The surface that this nanobody covered on its target, a Micromonospora protein of peptidase inhibitor family I36, was built mostly from loops, with smaller contributions from strand and helix. It offered a patch of aromatic side chains, along with both acidic and basic residues. All structures and changes in binding described here were computed, and none was checked by experiment.

Target sequence: MAGSRPLRTLFTAFLGGVLALLPAPPVSAGPERGGPGPVALDQEMRSYLARHPGGTPINANEISYDGGAFVVTLRRPVGTYGADCPSGWFCFYEWPYYGYPRGRLSSCGKQNLANWGWQYRAASAHYSLASGSVTFQYHNMSLFSVSVQNRVVGDAGPYRDWANYVYRRC

Starting nanobody sequence: EVQLVESGGGLVQAGGSLRLSCAASGFTPSFYLMGWYRQAPGKQRVVVASISKGGTTIYPDSVKGRFTISRDNAKNTVYLQMNSLKPEDTAVYYCAKMGRSDPGGRHWGQGTQVTVSS

This is the structural model for those sequences.
């Protein structure tokens, strides 16, 4: 007796009477007793990957592209504040004052942000490499820079959402 | 469906002026970085003017002071005012919508020819 098949024909009568009164908790929230953390982040990760294909999740909060050349971090890790770019990288943030999501790169030379869907998104930046600088560009026109001498731009101001390239001078 | 239709091109003598129009449909131009690009024969398409959501404008040095981008949000139209035209400005001019979901970062119109005679 395949209980699922005959019940499909009768579901209209049963669904109306039984399931309407005692529905299961909303599916979108996951387990109600648990926090929203891993489930909400997994849904956010899946949505991000669908909009920006070619990434490999490397943990619950980060997606790697091009073999680790570009990494996006979707949410600020608990207990971190402000400009938080890891050593050995430069970072750019979608919101002023280092608001997540955060992208990170280390490559020298000109990089097309459209390769990772980050064109027209950067609003703040942090430079955490031992040498050099990076200039955020609209095509070949310079917008703002960060470097070992001036490591942060907390607000790109009128140039929020302009950059489609970065150029790193190593 | 996103559409951009350029108009206002034509033949003009050096030193003259033209105003190009870009009629936008399927999106709201004031929500996006919008631009004018041009392509001369045998050359790559290059930006000549852009305007941000907030109204900030950028021009390359080759046209700065001669070209002005603007928009009319009530008409969903983006303009390029071109003054003091030179033979070097001869090109097909394209309107573009820049968006992070667009292929290659941009969506193009079909273009309008501008020819500047000496």
């Amino acid at each position: 007796m395949a209980g699922s098949r005959p019940l499909r024909t009768l579901f209209t009568a049963f669904l109306g009477g039984v399931l309407a009164l005692l529905p299961a908790p909303p599916v979108s929230a996951g387990p109600e007793r648990g926090g929203p953390g891993p489930v909400a982040l997994d849904q956010e990760m899946r949505s991000y990957l669908a909009r920006h294909p070619g990434g490999t999740p490397i943990n619950a909060n980060e997606i790697s592209y091009d073999g680790g050349a570009f990494v996006v971090t979707l949410r600020r890790p608990v207990g971190t504040y402000g400009a938080d770019c890891p050593s050995g990288w430069f970072c750019f943030y979608e919101w002023p004052y280092y608001g997540y999501p955060r992208g990170r790169l280390s490559s020298c030379g000109k990089q097309n942000l459209a390769n990772w869907g980050w064109q027209y998104r950067a609003a703040s930046a942090h430079y955490s490499l031992a040498s050099g600088s990076v200039t955020f560009q609209y095509h070949n026109m310079s917008l703002f820079s960060v470097s070992v001498q001036n490591r942060v731009v907390g607000d790109a101001g009128p140039y929020r959402d302009w950059a489609n390239y970065v150029y790193r001078r190593c | 469906e996103v559409q951009l239709v350029e108009s206002g091109g034509g033949l003009v003598q050096a030193g003259g002026s033209l105003r190009l129009s870009c009629a936008a449909s399927g999106f709201t131009p004031s929500f996006y970085l919008m631009g004018w690009y041009r392509q001369a024969p045998g050359k790559q398409r290059v930006v000549v003017a852009s305007i941000s959501k907030g109204g900030t404008t950028i021009y390359p040095d080759s046209v700065k002071g001669r070209f002005t981008i603007s928009r009319d949000n009530a008409k969903n139209t983006v303009y390029l005012q071109m003054n003091s035209l030179k033979p070097e400005d001869t090109a097909v001019y394209y309107c573009a919508k820049m968006g992070r979901s667009d292929p290659g970062g941009r969506h193009w119109g079909q273009g309008t020819q501008v020819t500047v005679s000496s």

Residues are numbered sequentially along each chain, not by an antibody scheme. In the starting model, the binder's Leu33 in CDR1 and Ser50, Ser52, Thr56 and Ile58 in CDR2 gathered around target Trp162. Framework Tyr37 hydrogen-bonded to target Tyr138 and His139, and Met98 in CDR3 rested against target Tyr120. Binder Lys53 and Arg100 formed salt bridges with target Asp161 and Glu94, respectively. Each design was made by mutating the template, meaning the best nanobody so far, and was judged against it.

The verdict on S101D was improved predicted binding. Ser101 in CDR3 had made no stable contact, and the aspartate only grazed target His52, too little to explain the gain. A negative charge may have suited the arginines in this part of the target. The mutation was carried into the template.

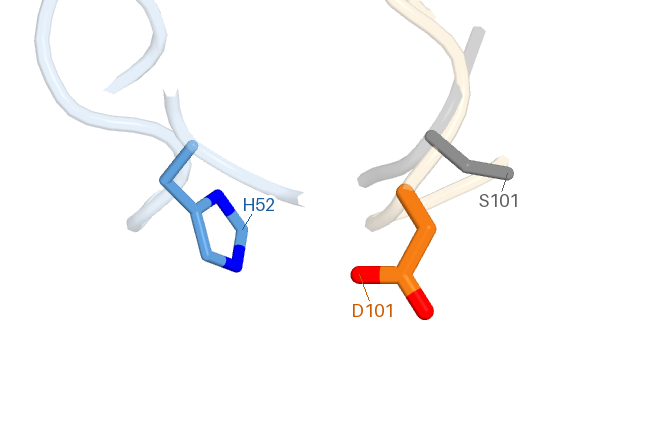
S101D beside target His52, with the old side chain in gray, the new one in orange and the target in blue. Each close-up shows one of several predicted models, with close polar atoms joined by dashes; the description keeps to bonds found in a majority of the models.

The outcome of R100K was a large loss of predicted binding. Binder Arg100 had paired with target Glu94, made a backbone hydrogen bond to Gln119 and lain against Arg121 despite their like charges. Lysine formed its salt bridge with target Asp161 instead and hydrogen-bonded to the backbone of Glu94, while binder Tyr37, Thr56 and Pro60 lost packing contacts. Keeping the positive charge was apparently no substitute for arginine's broad, flat guanidinium group.

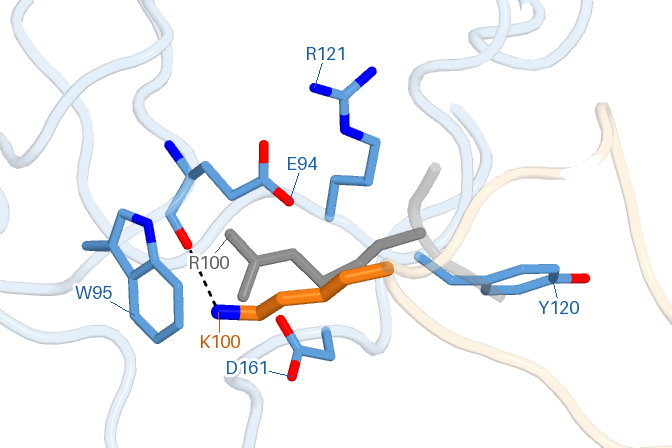
R100K with target Glu94, Trp95, Tyr120, Arg121 and Asp161, the old binder overlaid on the new pose.

In the next design, K53N sharply lowered computed binding. Lys53 in CDR2 had formed a salt bridge with target Asp161, which the shorter, neutral asparagine could not reproduce. The variant could not be placed reliably on the target, so the missing charge pair was a likely cause rather than an observed one.

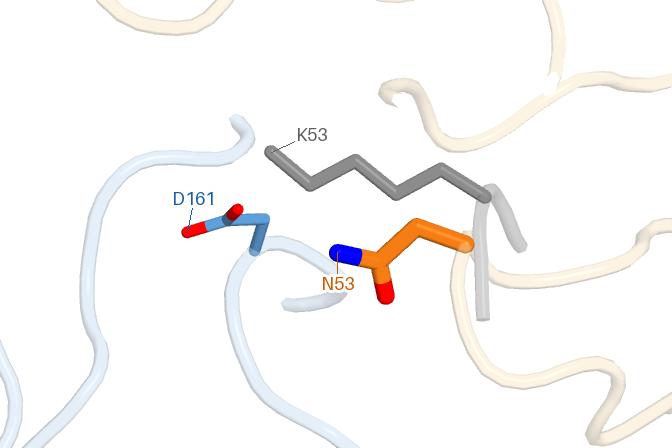
K53N shown with target Asp161.

For R100A, the computed verdict was reduced binding. Alanine kept none of the arginine's contacts with target Glu94, Gln119 and Arg121, and binder Tyr37 lost its hydrogen bond to target Tyr138. Cutting a side chain back to a methyl group tests what it contributed, and this arginine seemed to be worth more than any repulsion from target Arg121 cost.

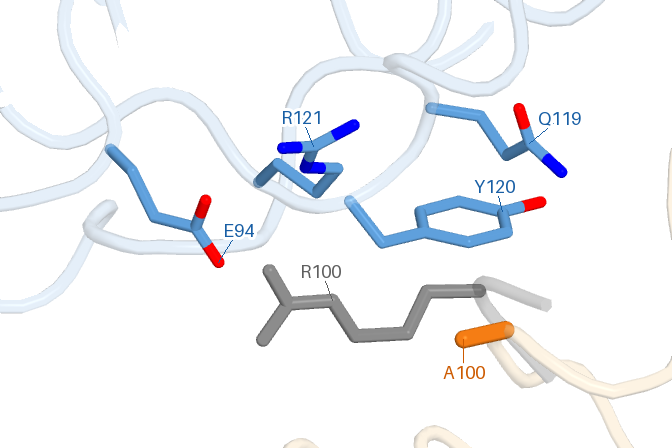
R100A among target Glu94, Gln119, Tyr120 and Arg121.

G99D resulted in a predicted gain in binding. Gly99 in CDR3 had brushed target Gln119 and Tyr120, and the aspartate made only glancing contact with Tyr120. Its neighbor, binder Arg100, now settled against that tyrosine, however. Because glycine leaves a backbone unusually flexible, replacing it may have steadied the loop in a useful shape. G99D joined S101D in the template.

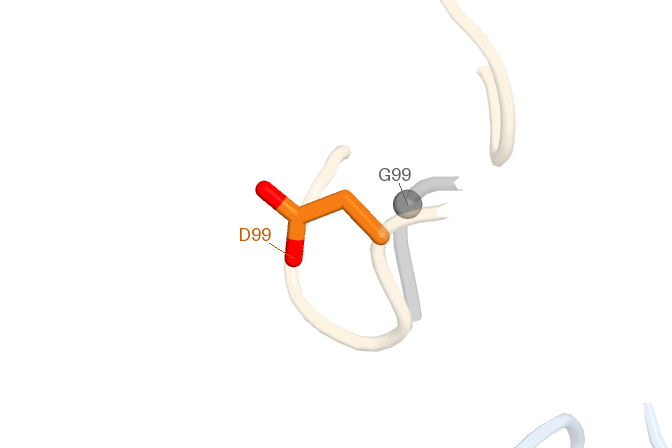
G99D, with no target residue near enough to be drawn.

I58Y lowered predicted binding by a wide margin. Ile58 in CDR2 had fitted against target Met141, Tyr159 and Trp162. Tyrosine kept Met141 but left the other two for target Tyr138 and His139, adding a hydrogen bond to Asn140. Binder Tyr37, Thr56 and Pro60 also lost packing contacts, suggesting that a new hydrogen bond could not repay the disturbance caused by the ring.

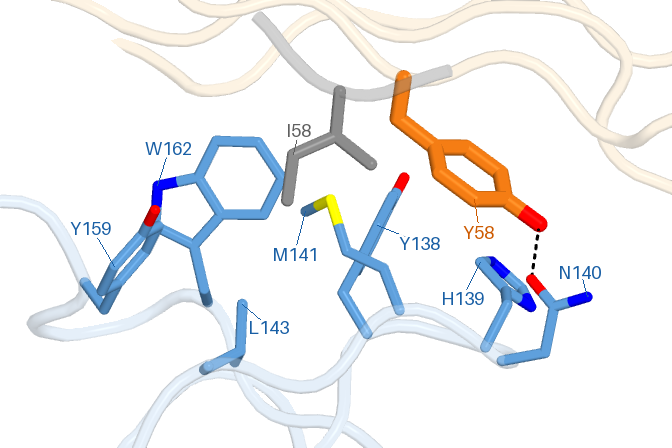
I58Y with target Tyr138, His139, Asn140, Met141, Tyr159 and Trp162.

The verdict on T28V was essentially unchanged predicted binding. Valine swapped threonine's hydroxyl for a methyl group, but neither residue made a lasting contact from this CDR1 position, so the added hydrophobicity presumably had nothing to act on. The template kept Thr28.

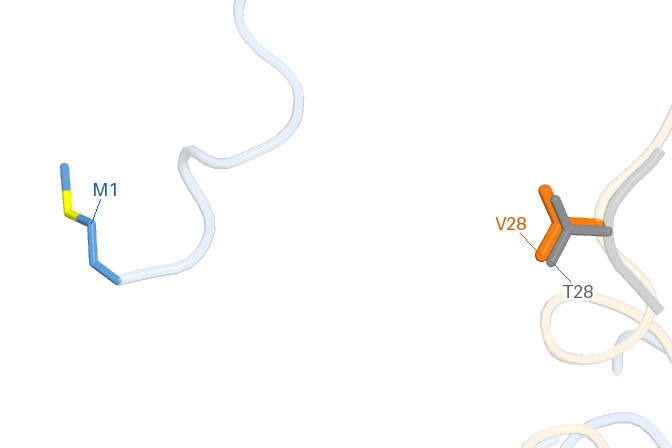
T28V shown with target Met1.

The modelled outcome of R100W was a loss of binding. In this template, binder Arg100 formed salt bridges with target Glu94 and Asp161 and lay against Tyr120 and Arg121. Tryptophan found contacts with target His52, Gln119 and Arg121, but its neutral ring could not pair with the acids. Aromatic surface appeared to be a poor exchange for those salt bridges.

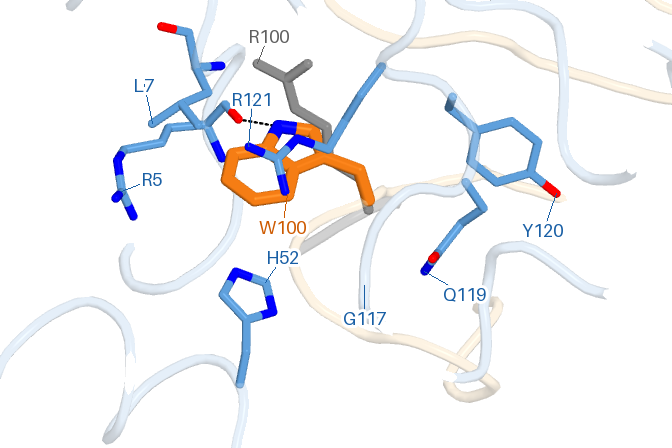
R100W with target residues including His52, Gln119, Tyr120 and Arg121.

I58F greatly lowered computed binding. Like tyrosine, phenylalanine kept target Met141 but traded Tyr159 and Trp162 for Tyr138 and His139. Binder Tyr37 lost its hydrogen bonds to those last two residues, along with its packing against His139. Since phenylalanine has no hydroxyl, the two designs together pointed to the bulky, rigid ring as the problem.

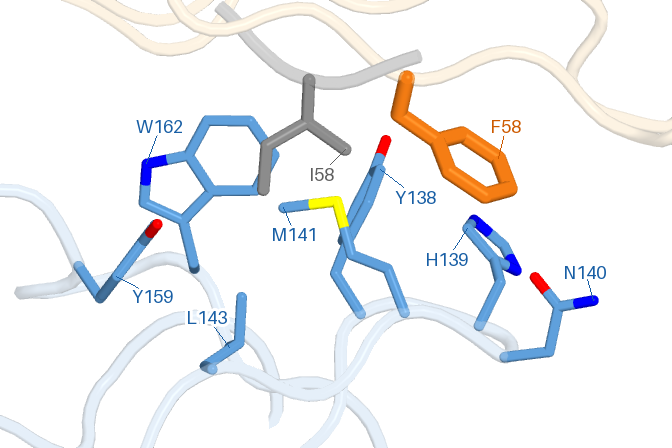
I58F with target Tyr138, His139, Met141, Tyr159 and Trp162.

For I58M, the predicted verdict was about the same binding. Methionine preserved the isoleucine's contacts with target Met141, Tyr159 and Trp162 and also reached Leu143, while binder Arg100 gained a hydrogen bond to the backbone of target Tyr120. A flexible hydrophobic chain seemed to fit where rings had not, yet the extra contacts brought no clear benefit, and Ile58 stayed.

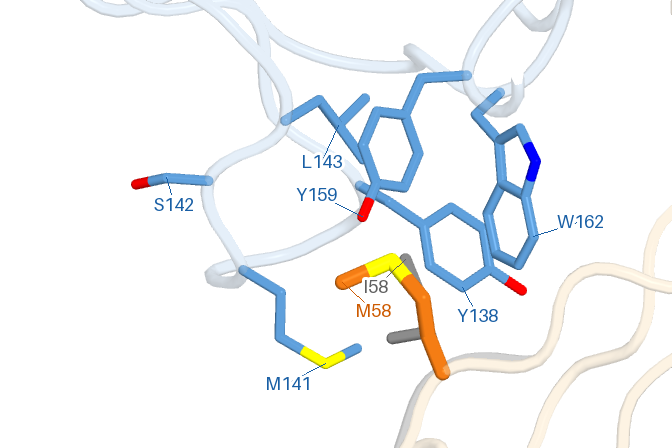
I58M with target Tyr138, Met141, Leu143, Tyr159 and Trp162.

The outcome of S52Y was a steep loss of predicted binding. The small Ser52 in CDR2 had sat directly against target Trp162. No dependable arrangement of the complex emerged with tyrosine, so its contacts were unknown, but there was probably no room for a large ring so close to the tryptophan.

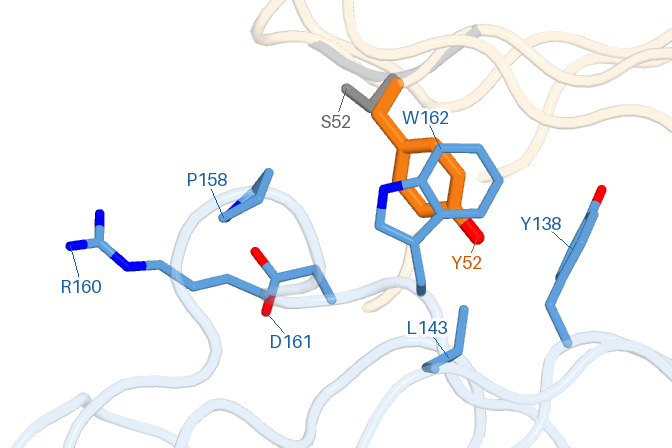
S52Y overlaid on the template's pose, with target Tyr138, Pro158, Asp161 and Trp162.

I58D cut predicted binding severely. It put a short, charged side chain where isoleucine had met target Met141, Tyr159 and Trp162, and the binder's position on the target became uncertain. A carboxylate is costly to strip of water, and these largely nonpolar neighbors probably offered little in return.

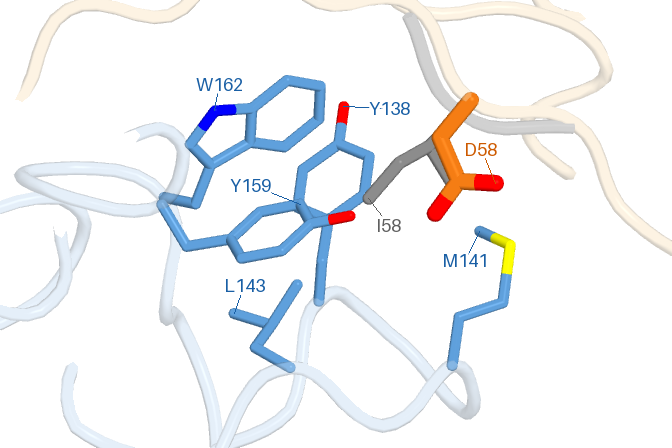
I58D overlaid on the template's pose, with target Tyr138, Met141, Leu143, Tyr159 and Trp162.

The verdict on R100Q was reduced computed binding. Glutamine stayed against target Arg121 and made a backbone hydrogen bond to Gln119, but it gave up the arginine's salt bridges to target Glu94 and Asp161 and its contact with Tyr120. A long, polar but neutral side chain seemed able to do only part of the job.

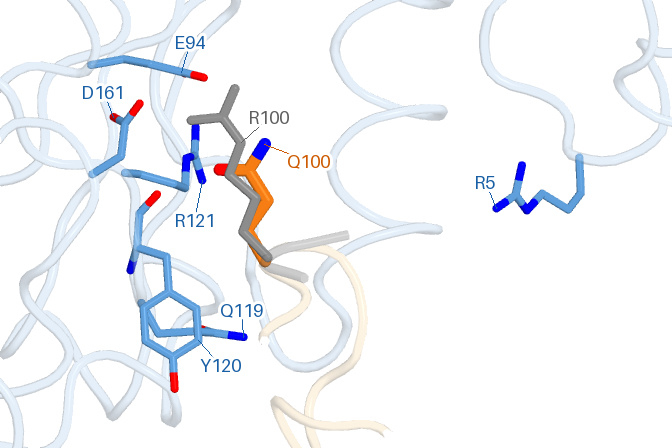
R100Q with target Glu94, Gln119, Tyr120, Arg121 and Asp161.

L33W led to a large predicted loss of binding. Leu33 in CDR1 had nestled among target Tyr120, Tyr138 and Trp162, and the tryptophan variant yielded no trustworthy model of the complex. A position already bordered by these rings probably lacked the space for an indole.

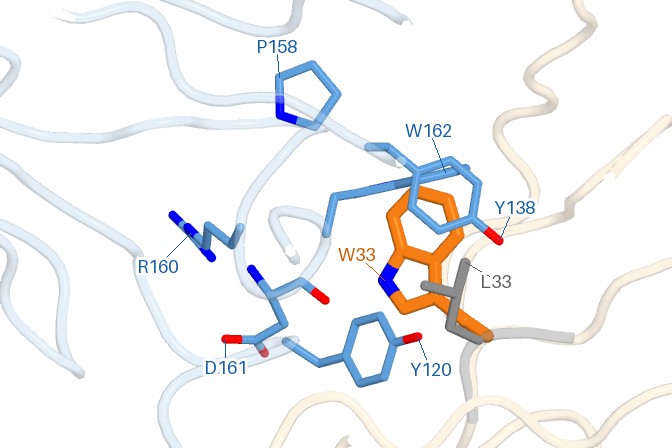
L33W overlaid on the template's pose, with target Tyr120, Tyr138, Pro158 and Trp162.

Together, I58L+R106I raised predicted binding. Leucine at binder position 58 retained target Tyr159 and Trp162 and exchanged Met141 for Tyr138. In CDR3, Arg106 had only skimmed target His139, and isoleucine touched target Tyr120 just as lightly. Leucine's different branching may have suited the aromatic patch, or removing the arginine may have helped, but neither mutation was tested alone, so neither could take the credit. Both entered the template.

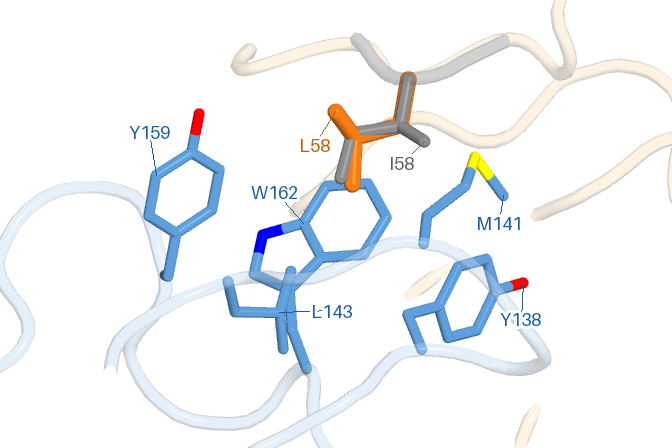
I58L with target Tyr138, Met141, Leu143, Tyr159 and Trp162.

On this new template, the verdict on L33W was again greatly reduced predicted binding. Binder Leu33 had still been in contact with target Tyr120, Tyr138 and Trp162, and tryptophan once more left the binding mode unresolved. The mutations at positions 58 and 106 had apparently opened no extra room.

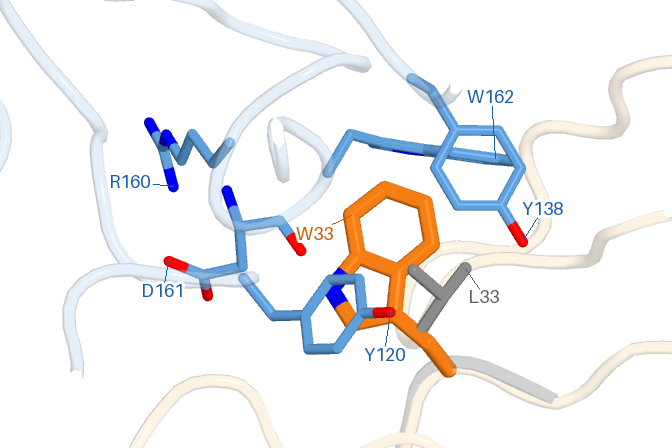
L33W overlaid on the updated template's pose, with target Tyr120, Tyr138, Arg160, Asp161 and Trp162.

The outcome of M98V was no real change in computed binding. Valine maintained the methionine's contact with target Tyr120, although binder Leu33 lost its own contact with that ring. The position thus seemed to tolerate a smaller aliphatic side chain without profiting from it, and Met98 was retained.

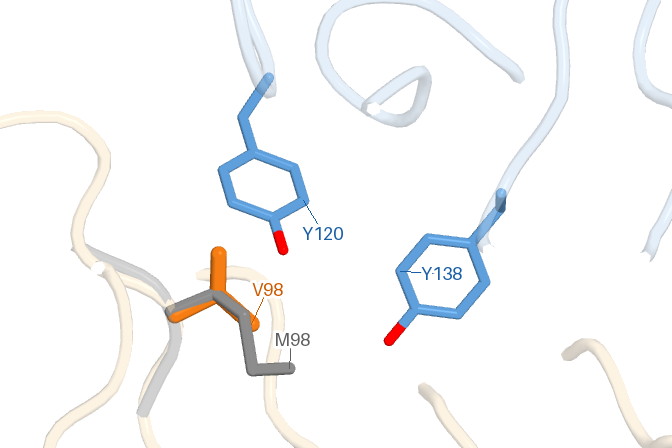
M98V with target Tyr120 and Tyr138, the old binder overlaid on the new pose.

M98F+R100Y lowered predicted binding steeply. Both new rings lay against target Tyr120, as the old side chains had, but binder position 100 lost its salt bridges to target Glu94 and Asp161 and its contact with Arg121. Binder Tyr37 also lost its hydrogen bond to target Tyr138. The result agreed with the other replacements of Arg100, though the phenylalanine's share of the loss could not be separated out.

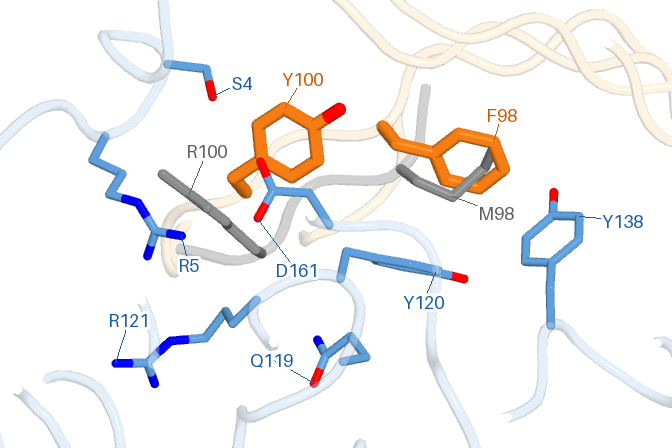
M98F+R100Y with target Gln119, Tyr120, Arg121, Tyr138 and Asp161.

The best design overall carried I58L+G99D+S101D+R106I and was predicted to bind far better than the starting nanobody.

Its sequence: EVQLVESGGGLVQAGGSLRLSCAASGFTPSFYLMGWYRQAPGKQRVVVASISKGGTTLYPDSVKGRFTISRDNAKNTVYLQMNSLKPEDTAVYYCAKMDRDDPGGIHWGQGTQVTVSS

Its interface was modelled with confidence. Binder Asp101, which had made little contact when first introduced, here formed salt bridges with target Arg51 and Arg121, while the adjacent Arg100 paired with target Glu94 and Asp161. CDR3 thus met both the acidic and the basic residues of the site with opposite charges.

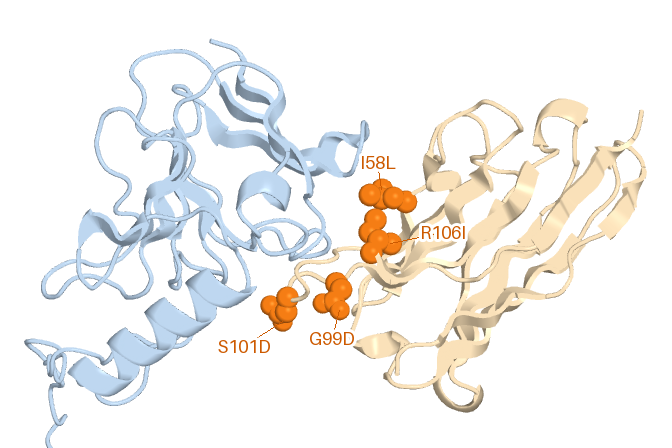
The whole final complex, with the target in pale blue, the binder in pale orange and the side chains that differ from the start as orange spheres.

Against this target, the predictions favored modest side chains on the aromatic patch of Tyr120, Tyr138, Tyr159 and Trp162. On the binder, that meant leucine at 33, a small serine at 52, methionine or valine at 98, and a nonaromatic hydrophobic residue at 58, where isoleucine and methionine were comparable and the best design had leucine together with Ile106. That design also preserved the hydrogen bonds from binder Tyr37 to target Tyr138 and His139, and from binder Ser50 to Tyr138.

For the charged part of the site, the predictions favored a binder with lysine at 53, arginine specifically at 100, and aspartates flanking it at 99 and 101. They disfavored large rings at 33, 52 and 58, an acid at 58, asparagine in place of Lys53, and every replacement tried for Arg100, even lysine.